Client: What does the starting design look like, and how does it sit? The target is small ribosomal subunit protein uS17 from Roseiflexus castenholzii.

Target sequence: MTEGRRRQFKVGRVVSNKMQKTVVVAVDYLKPHPLYRKIVRRTSKFHAHDEQQCQIGDVVRIGETRPLSKTKRWEVVEIIKRNEEA

The starting minibinder, of 65 residues: QSMREILDRIIPLAYRFARRTGEDIKEISRTIESYALNVEGANEDMEKELREELMELLRFLEANQ

Structure prediction before any mutation:
Amino acid sequence: MTEGRRRQFKVGRVVSNKMQKTVVVAVDYLKPHPLYRKIVRRTSKFHAHDEQQCQIGDVVRIGETRPLSKTKRWEVVEIIKRNEEA
Amino acid sequence: QSMREILDRIIPLAYRFARRTGEDIKEISRTIESYALNVEGANEDMEKELREELMELLRFLEANQ
Repeated sequence: MTEGRRRQFKVGRVVSNKMQKTVVVAVDYLKPHPLYRKIVRRTSKFHAHDEQQCQIGDVVRIGETRPLSKTKRWEVVEIIKRNEEA
Repeated sequence: QSMREILDRIIPLAYRFARRTGEDIKEISRTIESYALNVEGANEDMEKELREELMELLRFLEANQ
């Protein structure tokens, strides 16, 4: 609270919900290669605390939070789009 | 210039760059979809950072045509 640090958000797709109260959210992006004139595709996966019962395929916004465990530093803030398969 | 307009300029340049450099087109397409989801789902808190990220990518692609 004493620091002017911005809270980071990401939008991605749930790729796993097999852990208790935890989902894995995947975000893809393109990065310029530091040495060559090329782009590299990267996928970052984030472990996010889930109180909203997200399902695989849901598009979610996750927000940075205090470390909840060694690997879980994100939480699901809202579900933007539910997987609409019947 | 909106984030959607920036992304629309990125798309053809990214595919042209990928074809020239031999990148997998299917992976480029999936990554573009991810950007579209982030643009569509952005709130006001996200907008400045996402815009800067998209502009950086666009500038790189324009410089490396």

Consultant: Every structure and outcome here is inferred by computation, not measured. The binder's second helix lies across the target's strands, touching Val11, Asp28, Tyr29, Leu30 and Arg41. Its first and third helices meet the target around Lys38 and Ile39, and the third also reaches Phe9, Leu30 and Pro32.

Client: What happens on changing binder threonine 31 to aspartate?

Consultant: Thr31, in the second helix, rests against target Asp28, Tyr29 and Leu30. The mutant scores below the start, which remains the incumbent, the best design so far. No reliable pose emerges. A negative charge beside target Asp28 is probably repelled, and costly to shield from water.

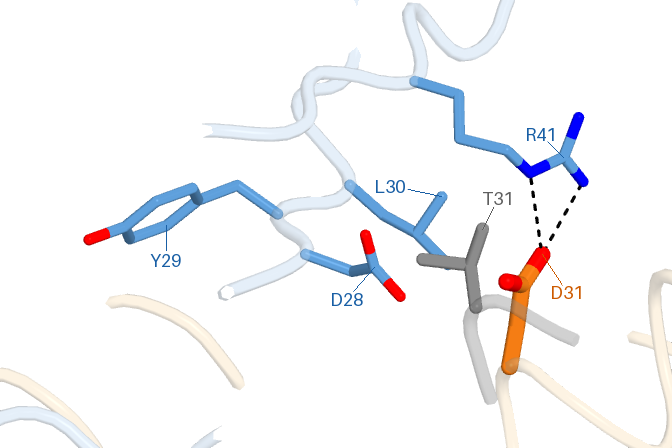
Threonine 31 to aspartate near target Asp28, Tyr29 and Leu30, with the old side chain gray, the new one orange and target residues blue. Here and below, any dashes link polar atoms that lie close in one sampled model; some don't hold up in repeat predictions, and the text doesn't count them.

Client: And asparagine 38 to isoleucine?

Consultant: Further along that helix, Asn38 touches target Val11 and hydrogen-bonds to its backbone. The mutation is predicted to be harmless, but brings no gain and is not kept. Ile38 still meets Val11, and binder Met46 picks up target Lys10, so packing may offset the lost bond.

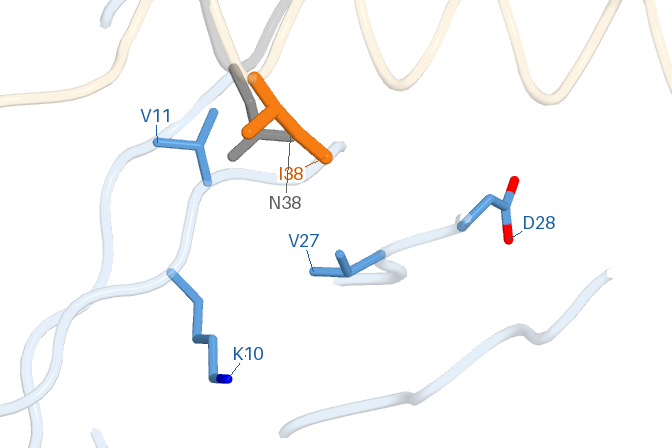
Asparagine 38 to isoleucine, beside target Lys10 and Val11.

Client: How about phenylalanine 17 to methionine?

Consultant: Phe17, in the first helix, lies against target Lys38 and Ile39. This mutant scores above the start and becomes the incumbent. Met17 keeps both contacts and adds target Arg37. Binder Thr21 and Glu23 now engage target Lys38, and binder Asp45 reaches target Arg6. The gain may come from this wider settling rather than from methionine's own contacts.

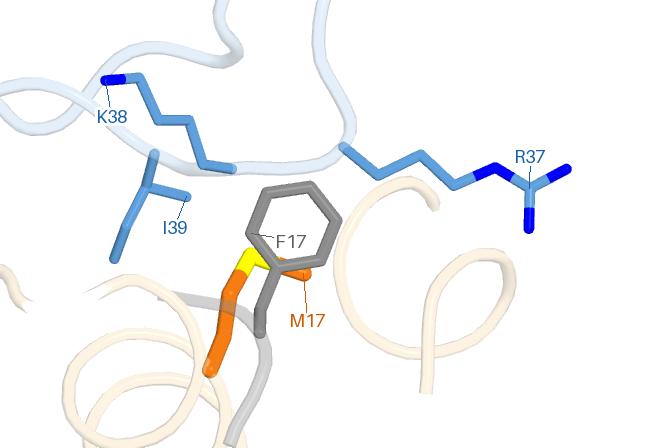
Phenylalanine 17 to methionine, with target Arg37, Lys38 and Ile39.

Client: What does leucine 57 to phenylalanine do?

Consultant: Leu57, in the third helix, sits against target Leu30. The swap is predicted to be harmful. The ring touches target Leu30 and Ile39, but binder Phe60 loses Ile39, and binder Asn43 loses its hydrogen bond to the backbone of target Arg7. The extra bulk seems to crowd a neighbor.

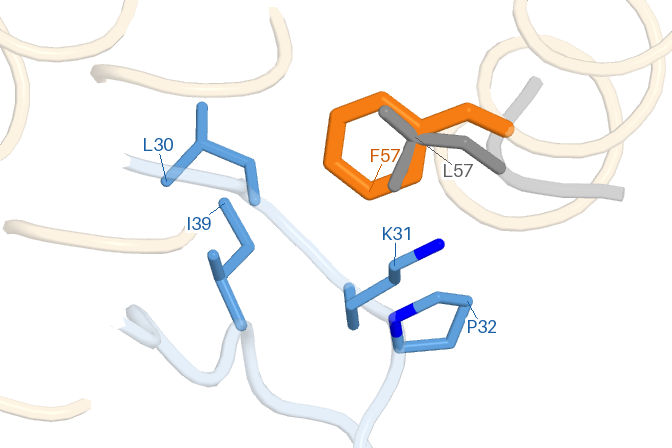
Leucine 57 to phenylalanine, near target Leu30 and Ile39.

Client: And glutamate 23 to tyrosine?

Consultant: From a binder loop, Glu23 forms a salt bridge with target Lys38. The mutant scores about level with the incumbent, so glutamate stays. Tyr23 touches target Val40 and hydrogen-bonds to the backbone of target Arg41. With other contacts coming and going, this looks like an even trade.

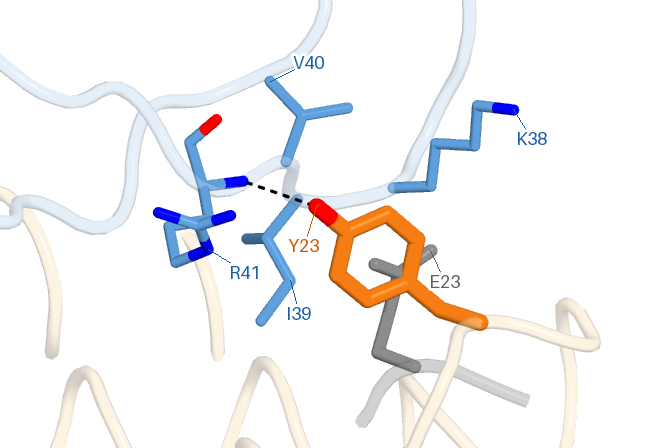
Glutamate 23 to tyrosine, with target Lys38, Val40 and Arg41.

Client: What about leucine 57 to glutamate?

Consultant: This replaces the leucine facing target Leu30, and the mutant scores far below the incumbent. It cannot be placed with confidence. Burying a carboxylate against a hydrocarbon side chain probably strips away its water with nothing in return.

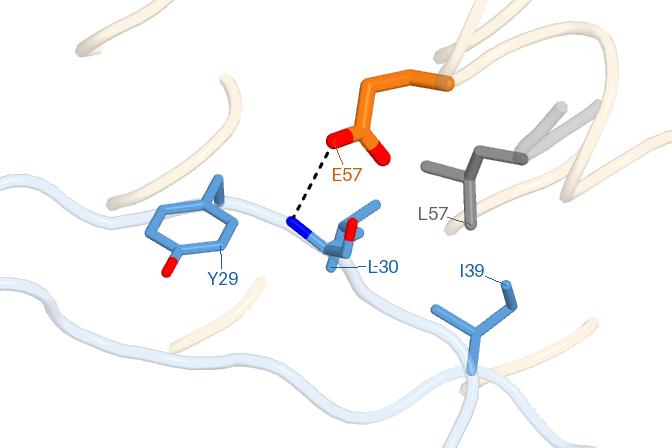
Leucine 57 to glutamate, near target Tyr29, Leu30 and Ile39.

Client: How does phenylalanine 60 to glutamate fare?

Consultant: Phe60, in the third helix, spans target Pro32, Arg37, Lys38 and Ile39. The mutation is predicted to be harmful. Of those, Glu60 keeps only Pro32, while forming a salt bridge with target Lys31. Hydrogen bonds to the target backbone at Arg7 and Val11 also go. The charge pair apparently cannot replace the ring's broad packing.

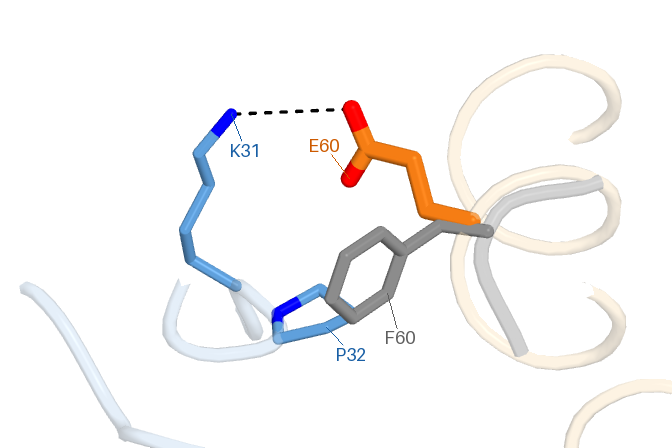
Phenylalanine 60 to glutamate near target Lys31 and Pro32, with the old binder laid onto the new pose.

Client: And phenylalanine 60 to aspartate?

Consultant: The same ring comes off target Pro32 and the stretch from Arg37 to Ile39, and the mutant scores below the incumbent. Asp60 reaches only Pro32, and the binder again loses those backbone bonds. Despite the positive charges nearby, this patch seems to prefer a nonpolar surface.

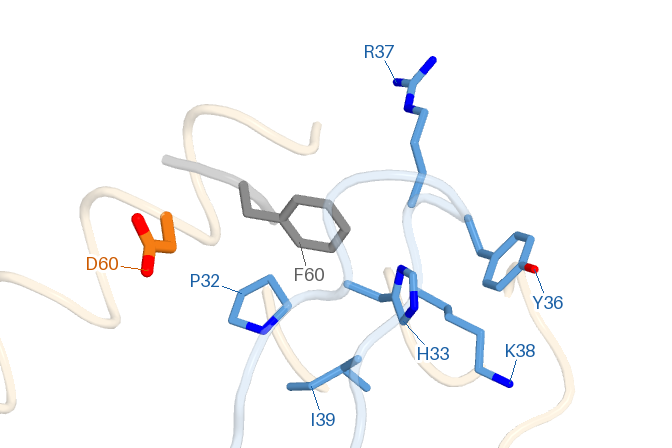
Phenylalanine 60 to aspartate, with target Pro32, Arg37, Lys38 and Ile39.

Client: What comes of leucine 57 to arginine?

Consultant: Leucine's contact with target Leu30 is again at stake. The change is predicted to be very harmful, and yields no dependable pose. Taken with the glutamate result, this suggests that the site tolerates neither charge.

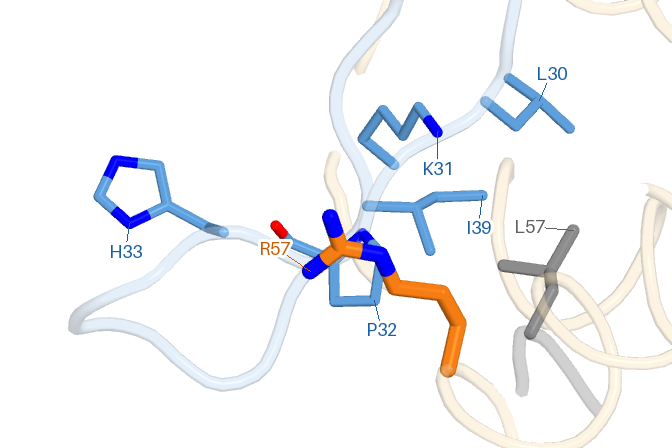
Leucine 57 to arginine near target Leu30, Lys31 and Pro32, with the mutant laid onto the earlier design's pose.

Client: And leucine 57 to tryptophan?

Consultant: Here the partner of target Leu30 stays hydrophobic but grows. The mutant scores far below the incumbent, and its placement is uncertain. The double ring is probably too large for the space leucine fills.

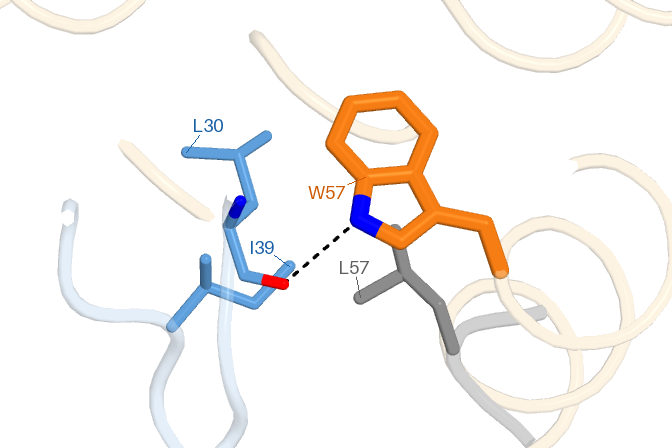
Leucine 57 to tryptophan, beside target Leu30 and Ile39.

Client: What about phenylalanine 60 to valine?

Consultant: A small nonpolar group replaces the ring covering target Pro32, Arg37, Lys38 and Ile39. That is predicted to be harmful. Val60 holds only Pro32 and Ile39, and binder Glu23 loses its salt bridge to target Lys38. The position seems to need reach as well as hydrophobicity.

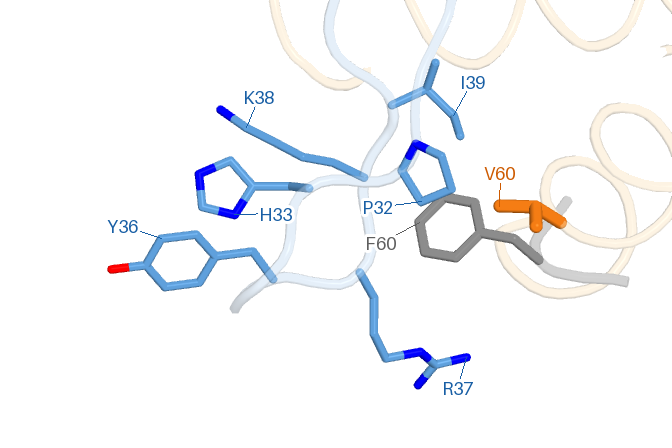
Phenylalanine 60 to valine, with target Pro32, Arg37, Lys38 and Ile39.

Client: How does tyrosine 35 to methionine compare?

Consultant: Tyr35, in the second helix, leans on target Leu30 and hydrogen-bonds to its backbone. The mutant scores above the incumbent, so Met35 is carried forward with Met17. It lies against target Tyr29 and Leu30, while binder Thr31 gains target Arg41 and binder Leu57 gains target Pro32. A flexible side chain may let the surfaces fit more closely, outweighing the lost bond.

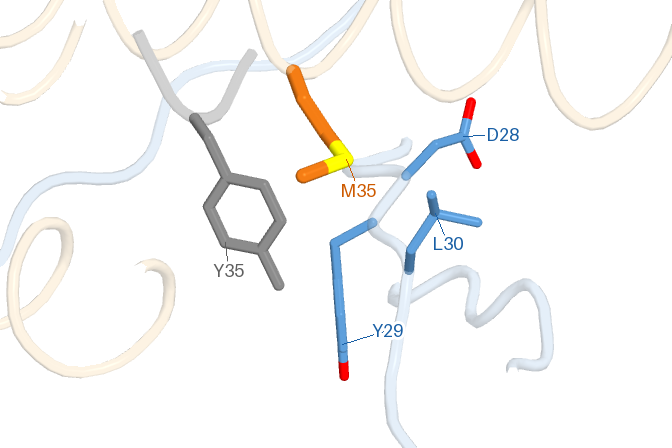
Tyrosine 35 to methionine, near target Asp28, Tyr29 and Leu30.

Client: And glycine 41 to tyrosine?

Consultant: Binder Gly41, at the end of the second helix, hydrogen-bonds through its backbone to target Arg61. The mutation is predicted to be very helpful and joins the incumbent. Tyr41 preserves that bond and lays its ring on target Ile80, probably covering nonpolar surface that glycine cannot reach. Replacing glycine may also steady the helix.

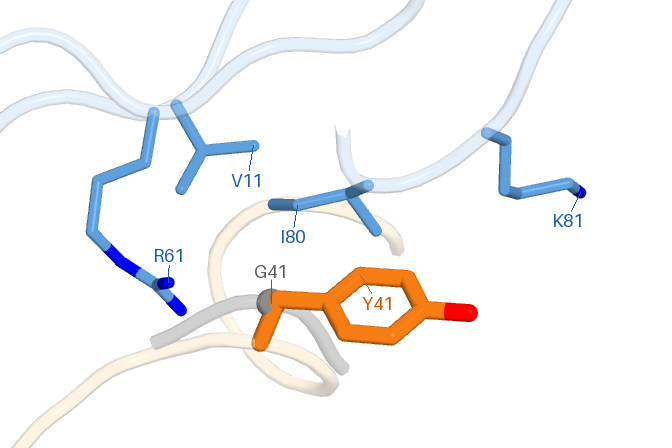
Glycine 41 to tyrosine, with target Val11, Arg61 and Ile80.

Client: What does methionine 17 to isoleucine do?

Consultant: Met17 lies along target Arg37, Lys38 and Ile39. The mutant scores roughly even with the incumbent, which keeps methionine. Ile17 only grazes those residues, suggesting that close packing here is not essential.

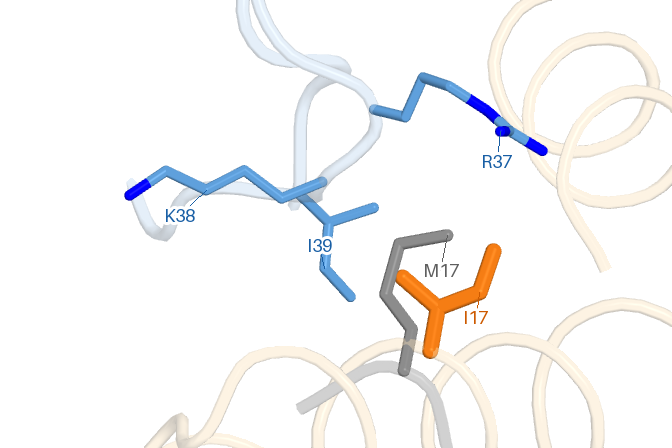
Methionine 17 to isoleucine, beside target Arg37, Lys38 and Ile39.

Client: What about leucine 57 to tyrosine?

Consultant: Leu57 now touches both Leu30 and Pro32 of the target. With tyrosine, the design scores far below the incumbent. Tyr57 keeps both contacts and hydrogen-bonds to the Leu30 backbone, while binder Met17 loses target Arg37. The contacts do not explain so large a drop, though fitting in a bulky ring may cause strain.

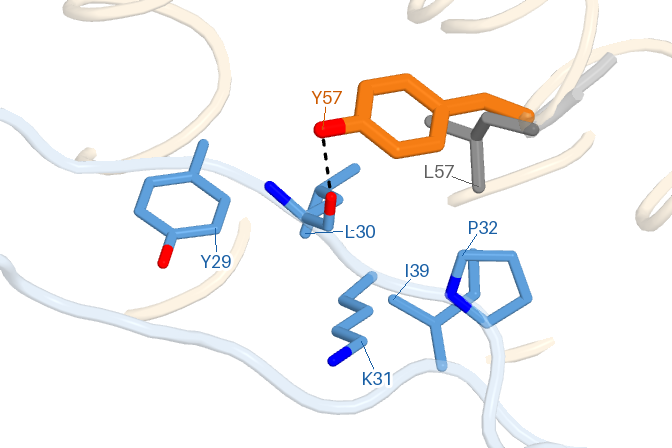
Leucine 57 to tyrosine, near target Leu30, Pro32 and Ile39.

Client: And methionine 17 to tyrosine?

Consultant: This puts a ring where methionine meets target Arg37, Lys38 and Ile39. It is predicted to be harmless, without earning a place in the incumbent. Tyr17 touches Ile39 and hydrogen-bonds to its backbone, but binder Thr21 and Asn64 lose target Lys38 and Arg37, respectively. Gains and losses appear to cancel.

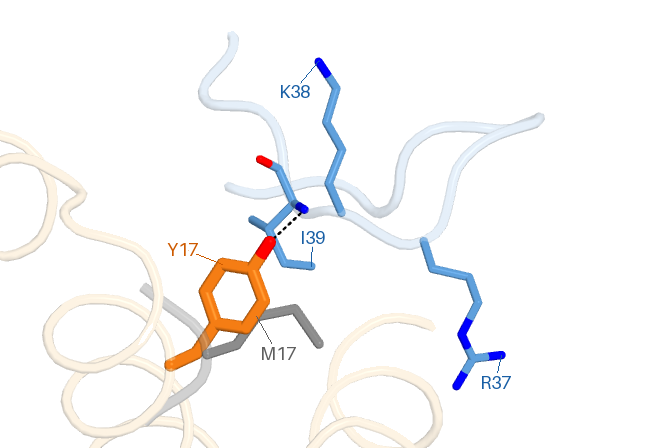
Methionine 17 to tyrosine, with target Arg37, Lys38 and Ile39.

Client: How does serine 34 to asparagine fare?

Consultant: Ser34, midway along the second helix, touches target Asp28 and hydrogen-bonds to its backbone. The mutant scores below the incumbent. Asn34 stays against Asp28 without the bond, and a polar group left unpaired may cost more than the new salt bridge from binder Arg30 to target Asp28 returns.

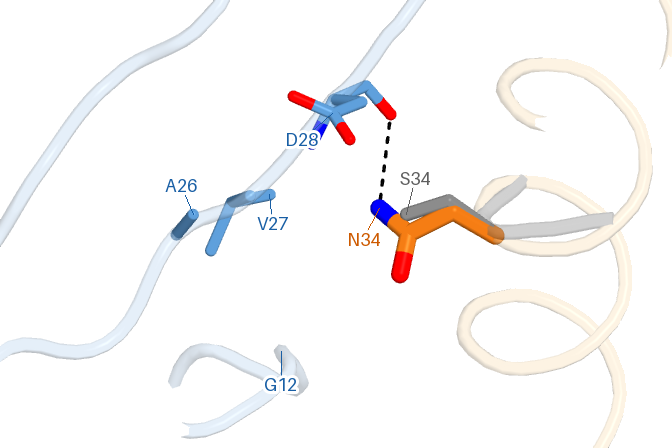
Serine 34 to asparagine, near target Gly12, Val27 and Asp28.

Client: And serine 34 to isoleucine?

Consultant: This removes the hydroxyl bonded to the backbone of target Asp28. The mutation is predicted to be helpful and is kept. Ile34 settles instead on target Gly12 and Arg13. Among other shifts, binder Ile32 gains target Leu30, and binder Leu37 moves from target Val59 to Val11. Nonpolar packing plausibly repays the lost bond in a way asparagine cannot.

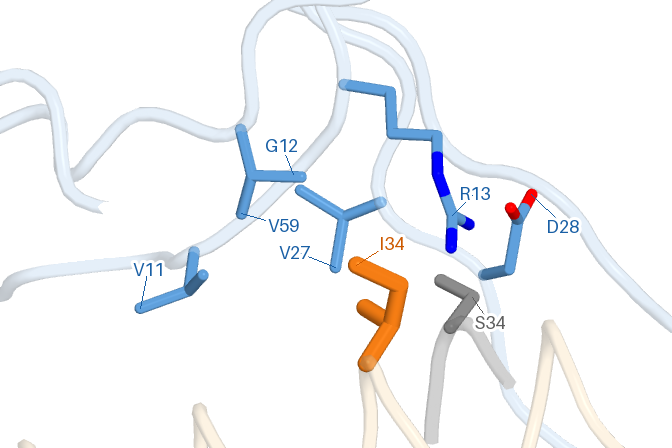
Serine 34 to isoleucine, with target Val11, Gly12, Arg13 and Asp28.

Client: Which design ranks highest overall?

Consultant: The one combining phenylalanine 17 to methionine, serine 34 to isoleucine, tyrosine 35 to methionine and glycine 41 to tyrosine. It scores far above the start, and its interface is predicted with confidence.

Its sequence: QSMREILDRIIPLAYRMARRTGEDIKEISRTIEIMALNVEYANEDMEKELREELMELLRFLEANQ

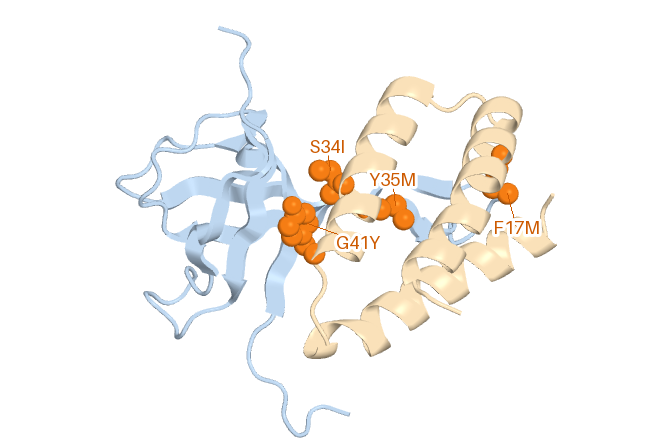
The whole final complex, with the target pale blue, the binder pale orange and side chains that differ from the start as orange spheres.

Client: So what does this target want from a binder?

Consultant: The predictions favor a largely nonpolar helix face across the target's strands: binder Ile34 on Gly12 and Arg13, flexible Met35 on Tyr29 and Leu30, and Tyr41, the largest single gain, on Ile80. In the binder's third helix, they favor leucine at 57 against target Leu30, and a broad ring at 60 spanning target Pro32 and Arg37 through Ile39.

Binder positions 17, 23 and 38 look more forgiving. Methionine scores above phenylalanine at 17, with isoleucine and tyrosine about as good as methionine.

The predictions argue against aspartate at 31, asparagine at 34, charged or aromatic residues at 57, and acidic or small ones at 60. Although the target is rich in positive charge, well-fitted packing generally does more for predicted binding than an added salt bridge or hydrogen bond.